# Replacements in an antibody Fv directed at Group-specific protein

Target, Group-specific protein: MLKVQIDETEFQRLCRDRIADLVKEVEAELVFWDSAELKKRTCMSWNTIQELFFFDPRFPKRKIGSKWYFPARETRRFLEQWLIEQPML

Starting Fv, numbered sequentially along each chain: VH: QVQLVQSGAEVKKPGSSVKVSCKASGGTFINSPYSWVRQAPGQGLEYLGYIALVVGLLRYNQKFKGRVTITADKSTSTAYMELSSLRSEDTAVYYCARVIIEDRIGRHESYWGQGTMVTVSS VL: DVVMTQSPLSLPVTLGQPASISCRSSQSLVTKSGINQLYWFQQRPGQSPRRLIYKASNRDSGVPDRFSGSGSGTDFTLKISRVEAEDVGVYYCMQQITENLTFGQGTKLEIK

All structures and effects are computational predictions, with nothing measured in the laboratory.

## Design 1: heavy p.Gly56Asn/p.Arg59Lys

Heavy Gly56 and Arg59, both in CDR-H2, make no stable target contact. Given p.Gly56Asn/p.Arg59Lys, the variant is expected to bind as well as the reference (the best design so far, here the starting Fv). Asn56 only grazes target Leu2 and Lys59 stays unengaged, probably leaving both too peripheral to matter. Neither is kept.

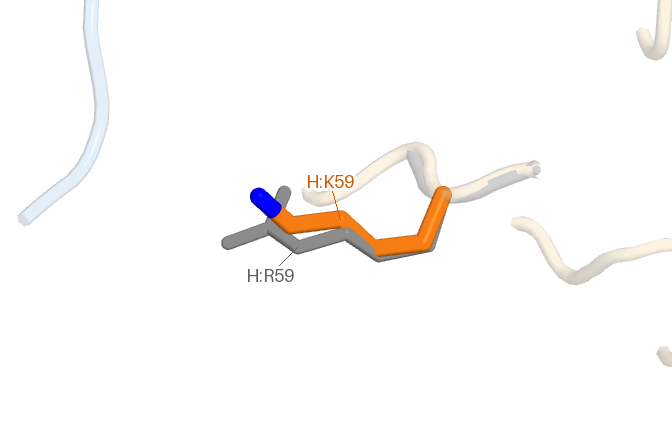
Heavy p.Arg59Lys is shown with the old binder overlaid on the new pose, the old side chain gray and the new orange; target residues, blue in other close-ups, are too distant to appear. Only one of the repeated predictions is pictured each time, with dashes for its possible hydrogen bonds; the text follows the consensus of the predictions, so the two can differ.

## Design 2: heavy p.Val54Leu

Heavy Val54 in CDR-H2 rests against target Met44. When p.Val54Leu is introduced, predicted binding holds steady, and the reference stands. Leucine meets the same methionine, suggesting that either aliphatic side chain satisfies this hydrophobic contact.

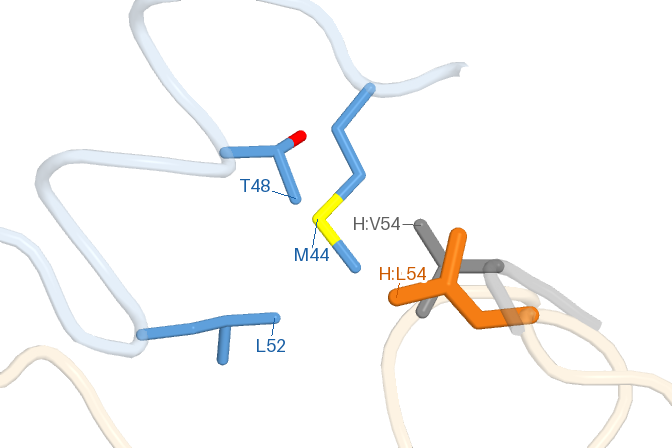
Heavy p.Val54Leu is shown with target Met44, Thr48 and Leu52.

## Design 3: heavy p.Gly56Asp

Heavy Gly56, which has no lasting target partner, becomes acidic. The binder bearing p.Gly56Asp is predicted to perform like the reference and is set aside. Aspartate also finds no partner, consistent with a tolerant position outside the interface.

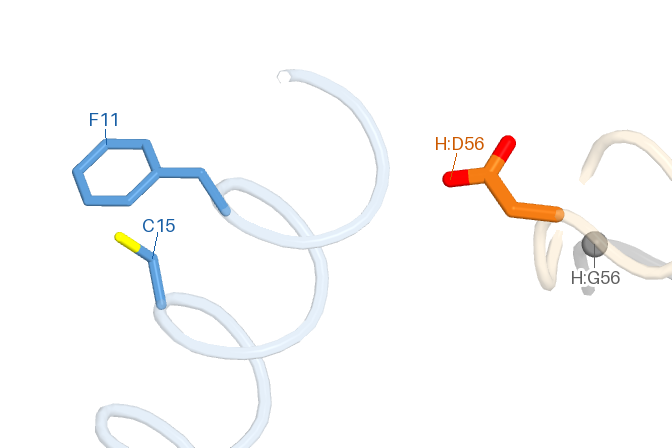
Heavy p.Gly56Asp is shown with target Phe11 and Cys15.

## Design 4: heavy p.Tyr50Leu

Heavy Tyr50 in CDR-H2 lies against target Met88. Incorporating p.Tyr50Leu is not expected to alter affinity, so the reference is unchanged. Leucine preserves the contact, which apparently needs no aromatic ring.

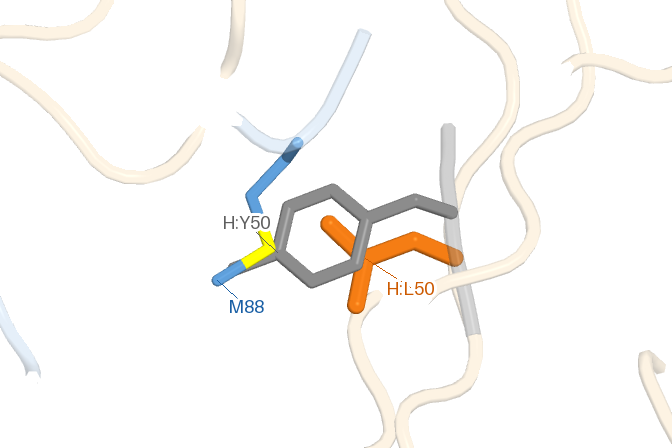
Heavy p.Tyr50Leu is shown with target Met88.

## Design 5: heavy p.Ala52Trp

Heavy Ala52 in CDR-H2 makes no persistent target contact. The modelled interaction between the target and the p.Ala52Trp variant benefits greatly, and this design becomes the reference.

The indole reaches target Trp82, Leu83, Gln86 and Met88, where a helix gives way to the C-terminal tail. It probably buries a largely hydrophobic surface that alanine is too small to cover. Heavy CDR-H3 also gains contacts: its Ile101 meets target Leu52, and its Asp103 meets target Leu52 and Phe53.

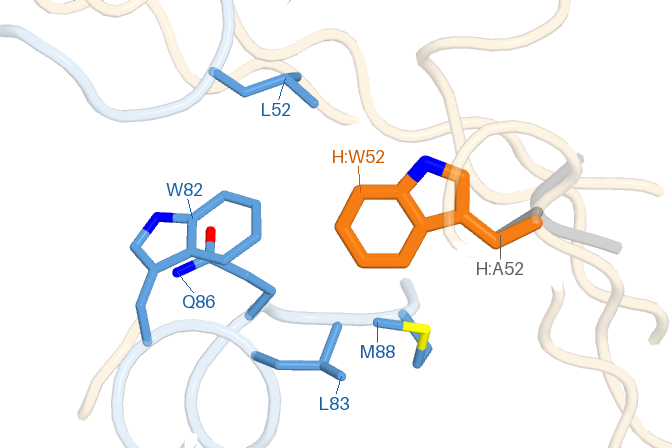
Heavy p.Ala52Trp is shown with target Leu52, Trp82, Leu83, Gln86 and Met88.

## Design 6: heavy p.His108Thr

Heavy His108 in CDR-H3 only brushes target Gln86. Against the target, the p.His108Thr variant is predicted to perform better than the reference, which it replaces.

Thr108 sits against target Pro87, whose nonpolar ring may suit a compact, methyl-bearing neighbour. Charge effects are mixed: heavy Glu102 no longer crowds target Glu51, but heavy Asp103 approaches the similarly acidic target Asp56. A hydrogen bond from heavy Asn31 to target Thr48, lost in design 5, returns and may contribute.

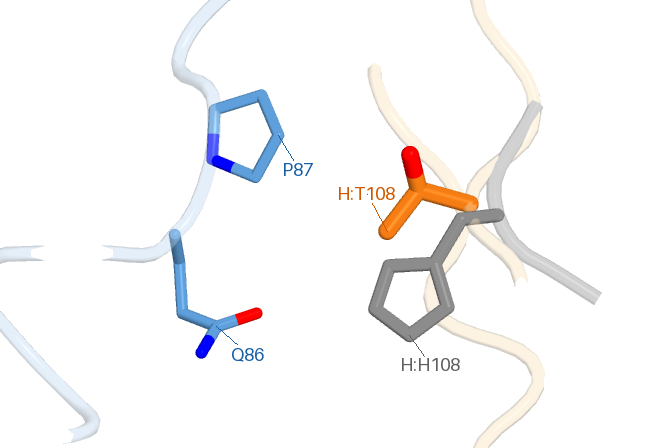
Heavy p.His108Thr is shown with target Gln86 and Pro87, the old binder overlaid on the new pose.

## Design 7: heavy p.Tyr50Val/p.Asp103Ala

Heavy Tyr50 contacts target Met88. Heavy Asp103 in CDR-H3 lies against target Leu52, Phe53 and Phe55 and hydrogen-bonds to the target backbone at Glu51 and from Phe54 to Asp56, close to the Asp56 charge. Given p.Tyr50Val/p.Asp103Ala, the variant is expected to surpass the reference in binding, and both replacements are carried forward.

Val50 still touches target Met88, now joined by heavy Leu57. Ala103 keeps the main-chain bond to target Glu51 and the contacts with Leu52 and Phe53. Relief of charge repulsion may outweigh the lost hydrogen bonds, but neither replacement is tested alone, so the credit cannot be assigned.

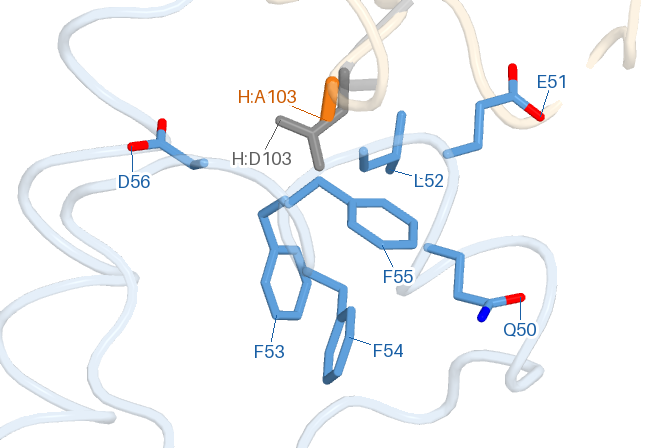
Heavy p.Asp103Ala is shown with the target segment from Gln50 to Asp56.

## Design 8: heavy p.Ser110Val

Heavy Ser110 in CDR-H3 scarcely reaches target Leu89. When p.Ser110Val is introduced, computed binding holds steady, and serine stays. Valine makes fuller contact with that leucine, but may add little around a residue already well enclosed by both chains.

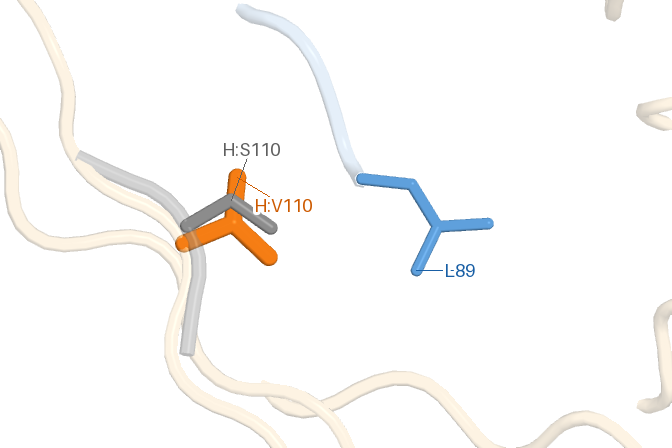
Heavy p.Ser110Val is shown with target Leu89, the old binder overlaid on the new pose.

## Design 9: heavy p.Pro33Leu

Heavy Pro33 in CDR-H1 sits against target Met88. The binder bearing p.Pro33Leu is predicted to underperform the reference by a wide margin and is dropped. Leucine retains the contact, but heavy Asn31 loses its hydrogen bonds to target Thr48 and Glu51, while heavy Ile30 comes against target Thr48 and Leu52. Exchanging the rigid proline for a larger residue probably reshapes the loop.

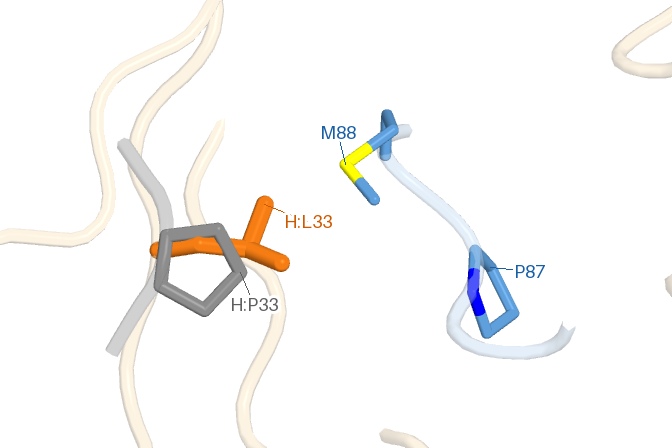
Heavy p.Pro33Leu is shown with target Pro87 and Met88.

## Design 10: heavy p.Ser35Tyr

Heavy Ser35 in CDR-H1 hydrogen-bonds to the backbone of target Met88 and touches target Leu89. Incorporating p.Ser35Tyr is expected to reduce affinity sharply, so serine is retained. Tyrosine keeps both interactions and also leans on Met88, which loses its contact with heavy Val50. The ring probably overfills the pocket that receives the target's tail.

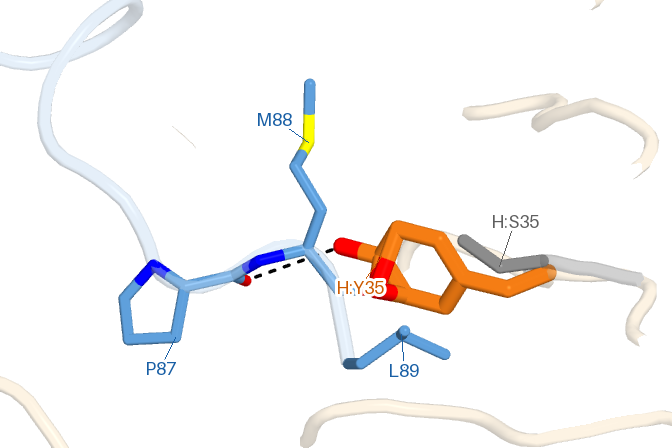
Heavy p.Ser35Tyr is shown with target Pro87, Met88 and Leu89.

## Design 11: heavy p.Val50Leu/p.Glu102Lys

Heavy Val50 contacts target Met88, and heavy Glu102 in CDR-H3 grazes target Glu51. The predicted interaction with the p.Val50Leu/p.Glu102Lys variant is essentially unaffected, and neither replacement is kept. Leu50 maintains contact with Met88, although heavy Leu57 loses it. Lys102 remains marginal to Glu51, which may explain why the complementary charge brings no evident gain.

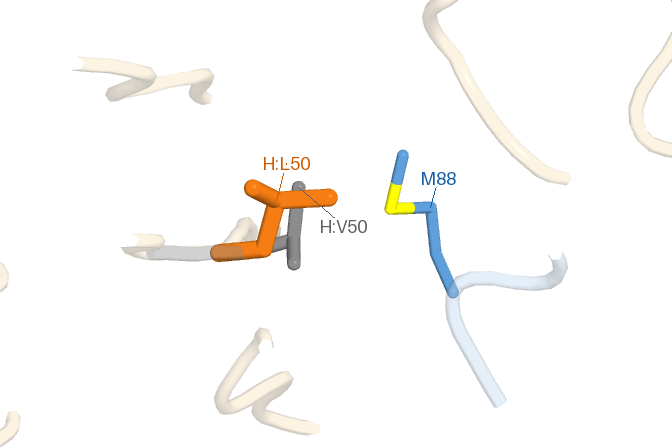
Heavy p.Val50Leu is shown with target Met88.

## Design 12: light p.Ser33Gly

Light Ser33 in CDR-L1 hydrogen-bonds to target Glu85. The p.Ser33Gly variant is computed to perform on par with the reference, which stands. Glycine gives up the bond and only skims target Gln81 and Glu85. The bond may be dispensable because light Thr31 also engages that glutamate.

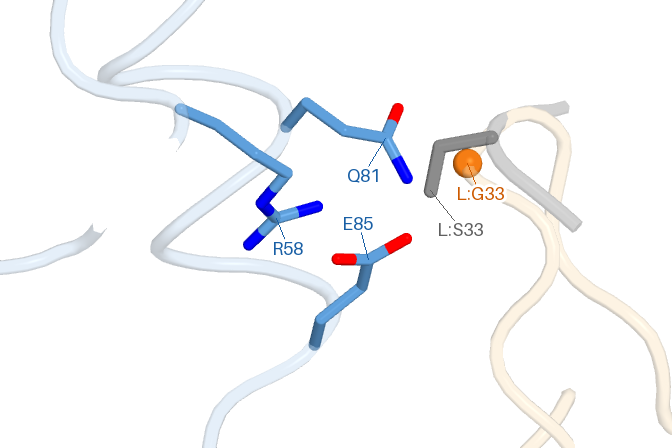
Light p.Ser33Gly is shown with target Arg58, Gln81 and Glu85.

## Design 13: light p.Leu101Ile

Light Leu101 in CDR-L3 lines the pocket for target Leu89. Given p.Leu101Ile, the variant is expected to equal the reference in binding and is not adopted. Isoleucine touches target Met88 as well as Leu89, but the two isomers probably supply similar hydrophobic bulk.

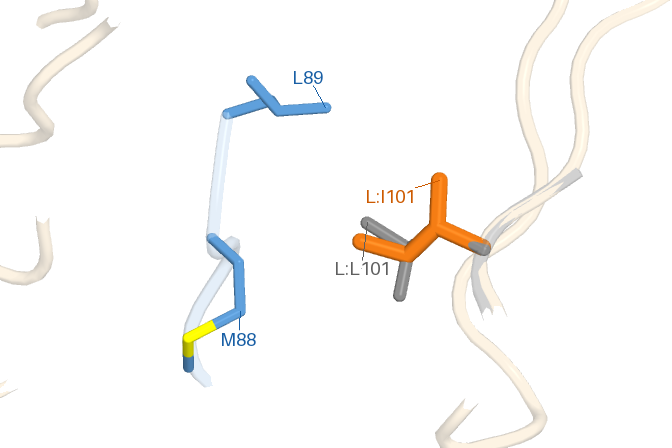
Light p.Leu101Ile is shown with target Met88 and Leu89.

## Design 14: heavy p.Ile101Val

Heavy Ile101 in CDR-H3 contacts target Leu52 and Gln86. When p.Ile101Val is introduced, modelled binding stays level, leaving the reference in place. The shorter valine retains only Leu52, suggesting that the glutamine contact contributes little.

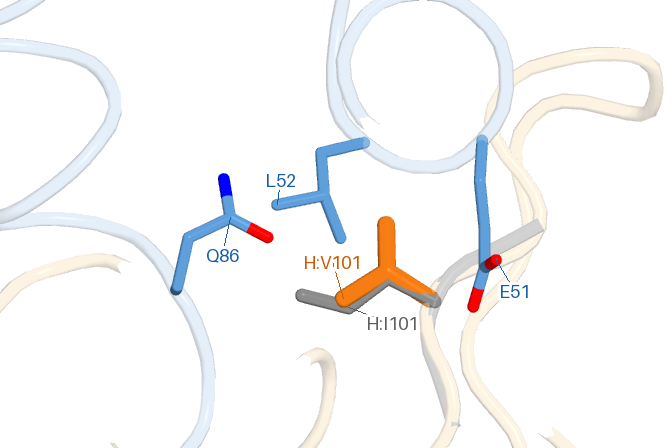
Heavy p.Ile101Val is shown with target Glu51, Leu52 and Gln86, the old binder overlaid on the new pose.

## Design 15: light p.Gln96Asn

Light Gln96 in CDR-L3 hydrogen-bonds to the target backbone at Gln86 and Met88 and rests on target Pro87 and Met88. The binder bearing p.Gln96Asn is predicted to perform like the reference and is not kept. Asparagine preserves only the bond to Met88. New contacts of heavy Val99 with target Pro87 and of light Gln37 with target Glu85 may compensate.

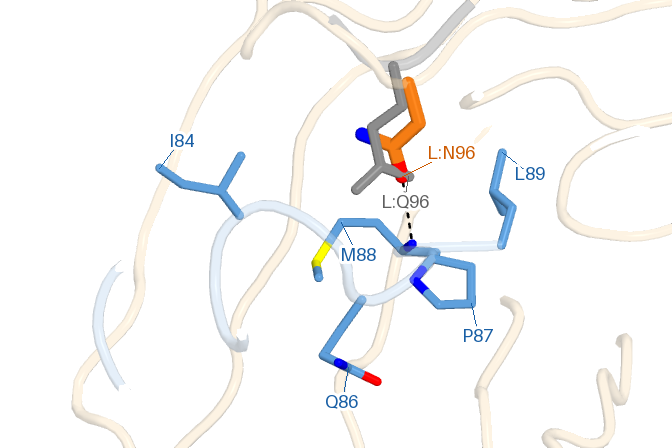
Light p.Gln96Asn is shown with target Ile84 and Gln86 to Leu89.

## Design 16: heavy p.Pro33Phe

Heavy Pro33, which touches target Met88, becomes aromatic. The modelled interaction with the p.Pro33Phe variant suffers severely, and proline stays. Phenylalanine contacts target Gln86 and Met88, while heavy Trp52 loses both, suggesting competition for the same space. CDR-H1 contacts also shift, as with leucine, again pointing to a need for a compact, rigid residue.

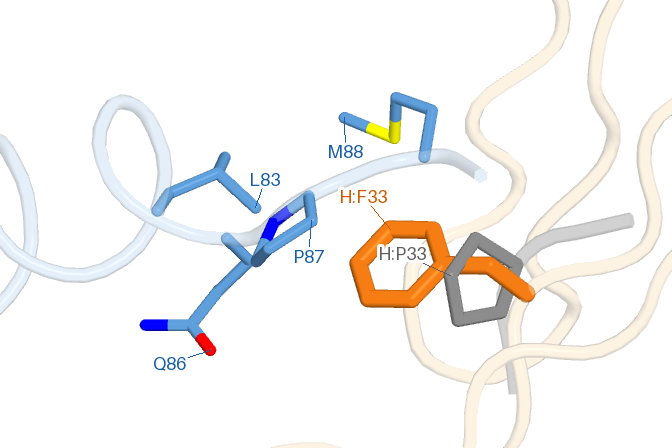
Heavy p.Pro33Phe is shown with target Leu83, Gln86, Pro87 and Met88.

## Design 17: light p.Ile35Tyr

Light Ile35 in CDR-L1 lies against target Glu85. Incorporating p.Ile35Tyr is not expected to change affinity, and the reference stands. Tyrosine touches the same residue without adding a hydrogen bond, so its extra bulk seems tolerated but unused.

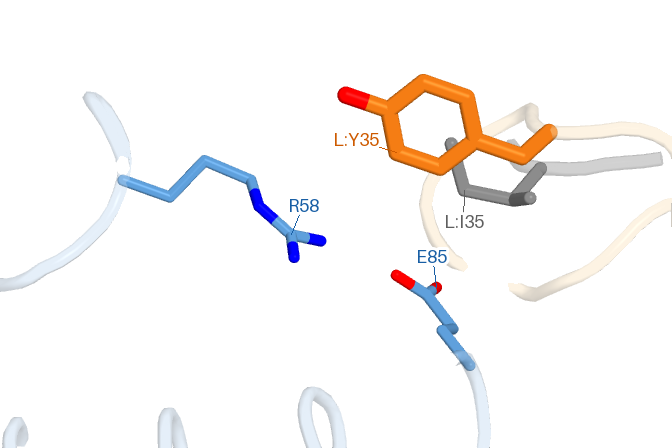
Light p.Ile35Tyr is shown with target Arg58 and Glu85.

## Final design: heavy p.Tyr50Val/p.Ala52Trp/p.Asp103Ala/p.His108Thr

Design 7 is the best overall. Its interface is confidently modelled, and it is predicted to bind far better than the starting Fv.

Final sequence: VH: QVQLVQSGAEVKKPGSSVKVSCKASGGTFINSPYSWVRQAPGQGLEYLGVIWLVVGLLRYNQKFKGRVTITADKSTSTAYMELSSLRSEDTAVYYCARVIIEARIGRTESYWGQGTMVTVSS VL: DVVMTQSPLSLPVTLGQPASISCRSSQSLVTKSGINQLYWFQQRPGQSPRRLIYKASNRDSGVPDRFSGSGSGTDFTLKISRVEAEDVGVYYCMQQITENLTFGQGTKLEIK

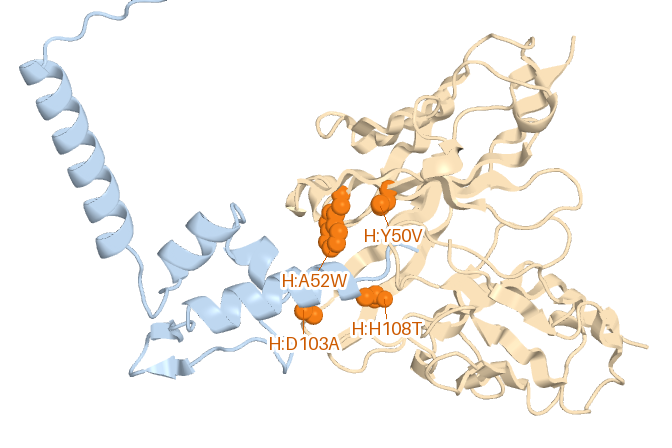
The whole final complex is shown with the target pale blue, the binder pale orange and the side chains that differ from the start as orange spheres.

## What this target wants from a binder

The predictions favor a snug, mostly hydrophobic pocket around the target's terminal Pro87, Met88 and Leu89. Heavy Val37, Val99 and Trp112 and light Phe41, Met94, Leu101 and Phe103 surround target Leu89, while heavy Ser35 and light Arg51 and Gln96 hydrogen-bond to the tail's backbone. The largest predicted gain comes from tryptophan at heavy 52, spanning the tail and the preceding helix. Threonine at heavy 108, beside target Pro87, also helps. Valine at heavy 50 and alanine at heavy 103 are favored as a pair, which leaves a small, neutral residue by the target's acidic Glu51 and Asp56.

Similar aliphatic residues appear interchangeable at heavy 54, heavy 101 and light 101, and the replacements tried at the periphery bring no predicted benefit. The predictions chiefly disfavor bulk at heavy 33 and 35, where proline and serine fit best even though aromatic side chains touch more of the target.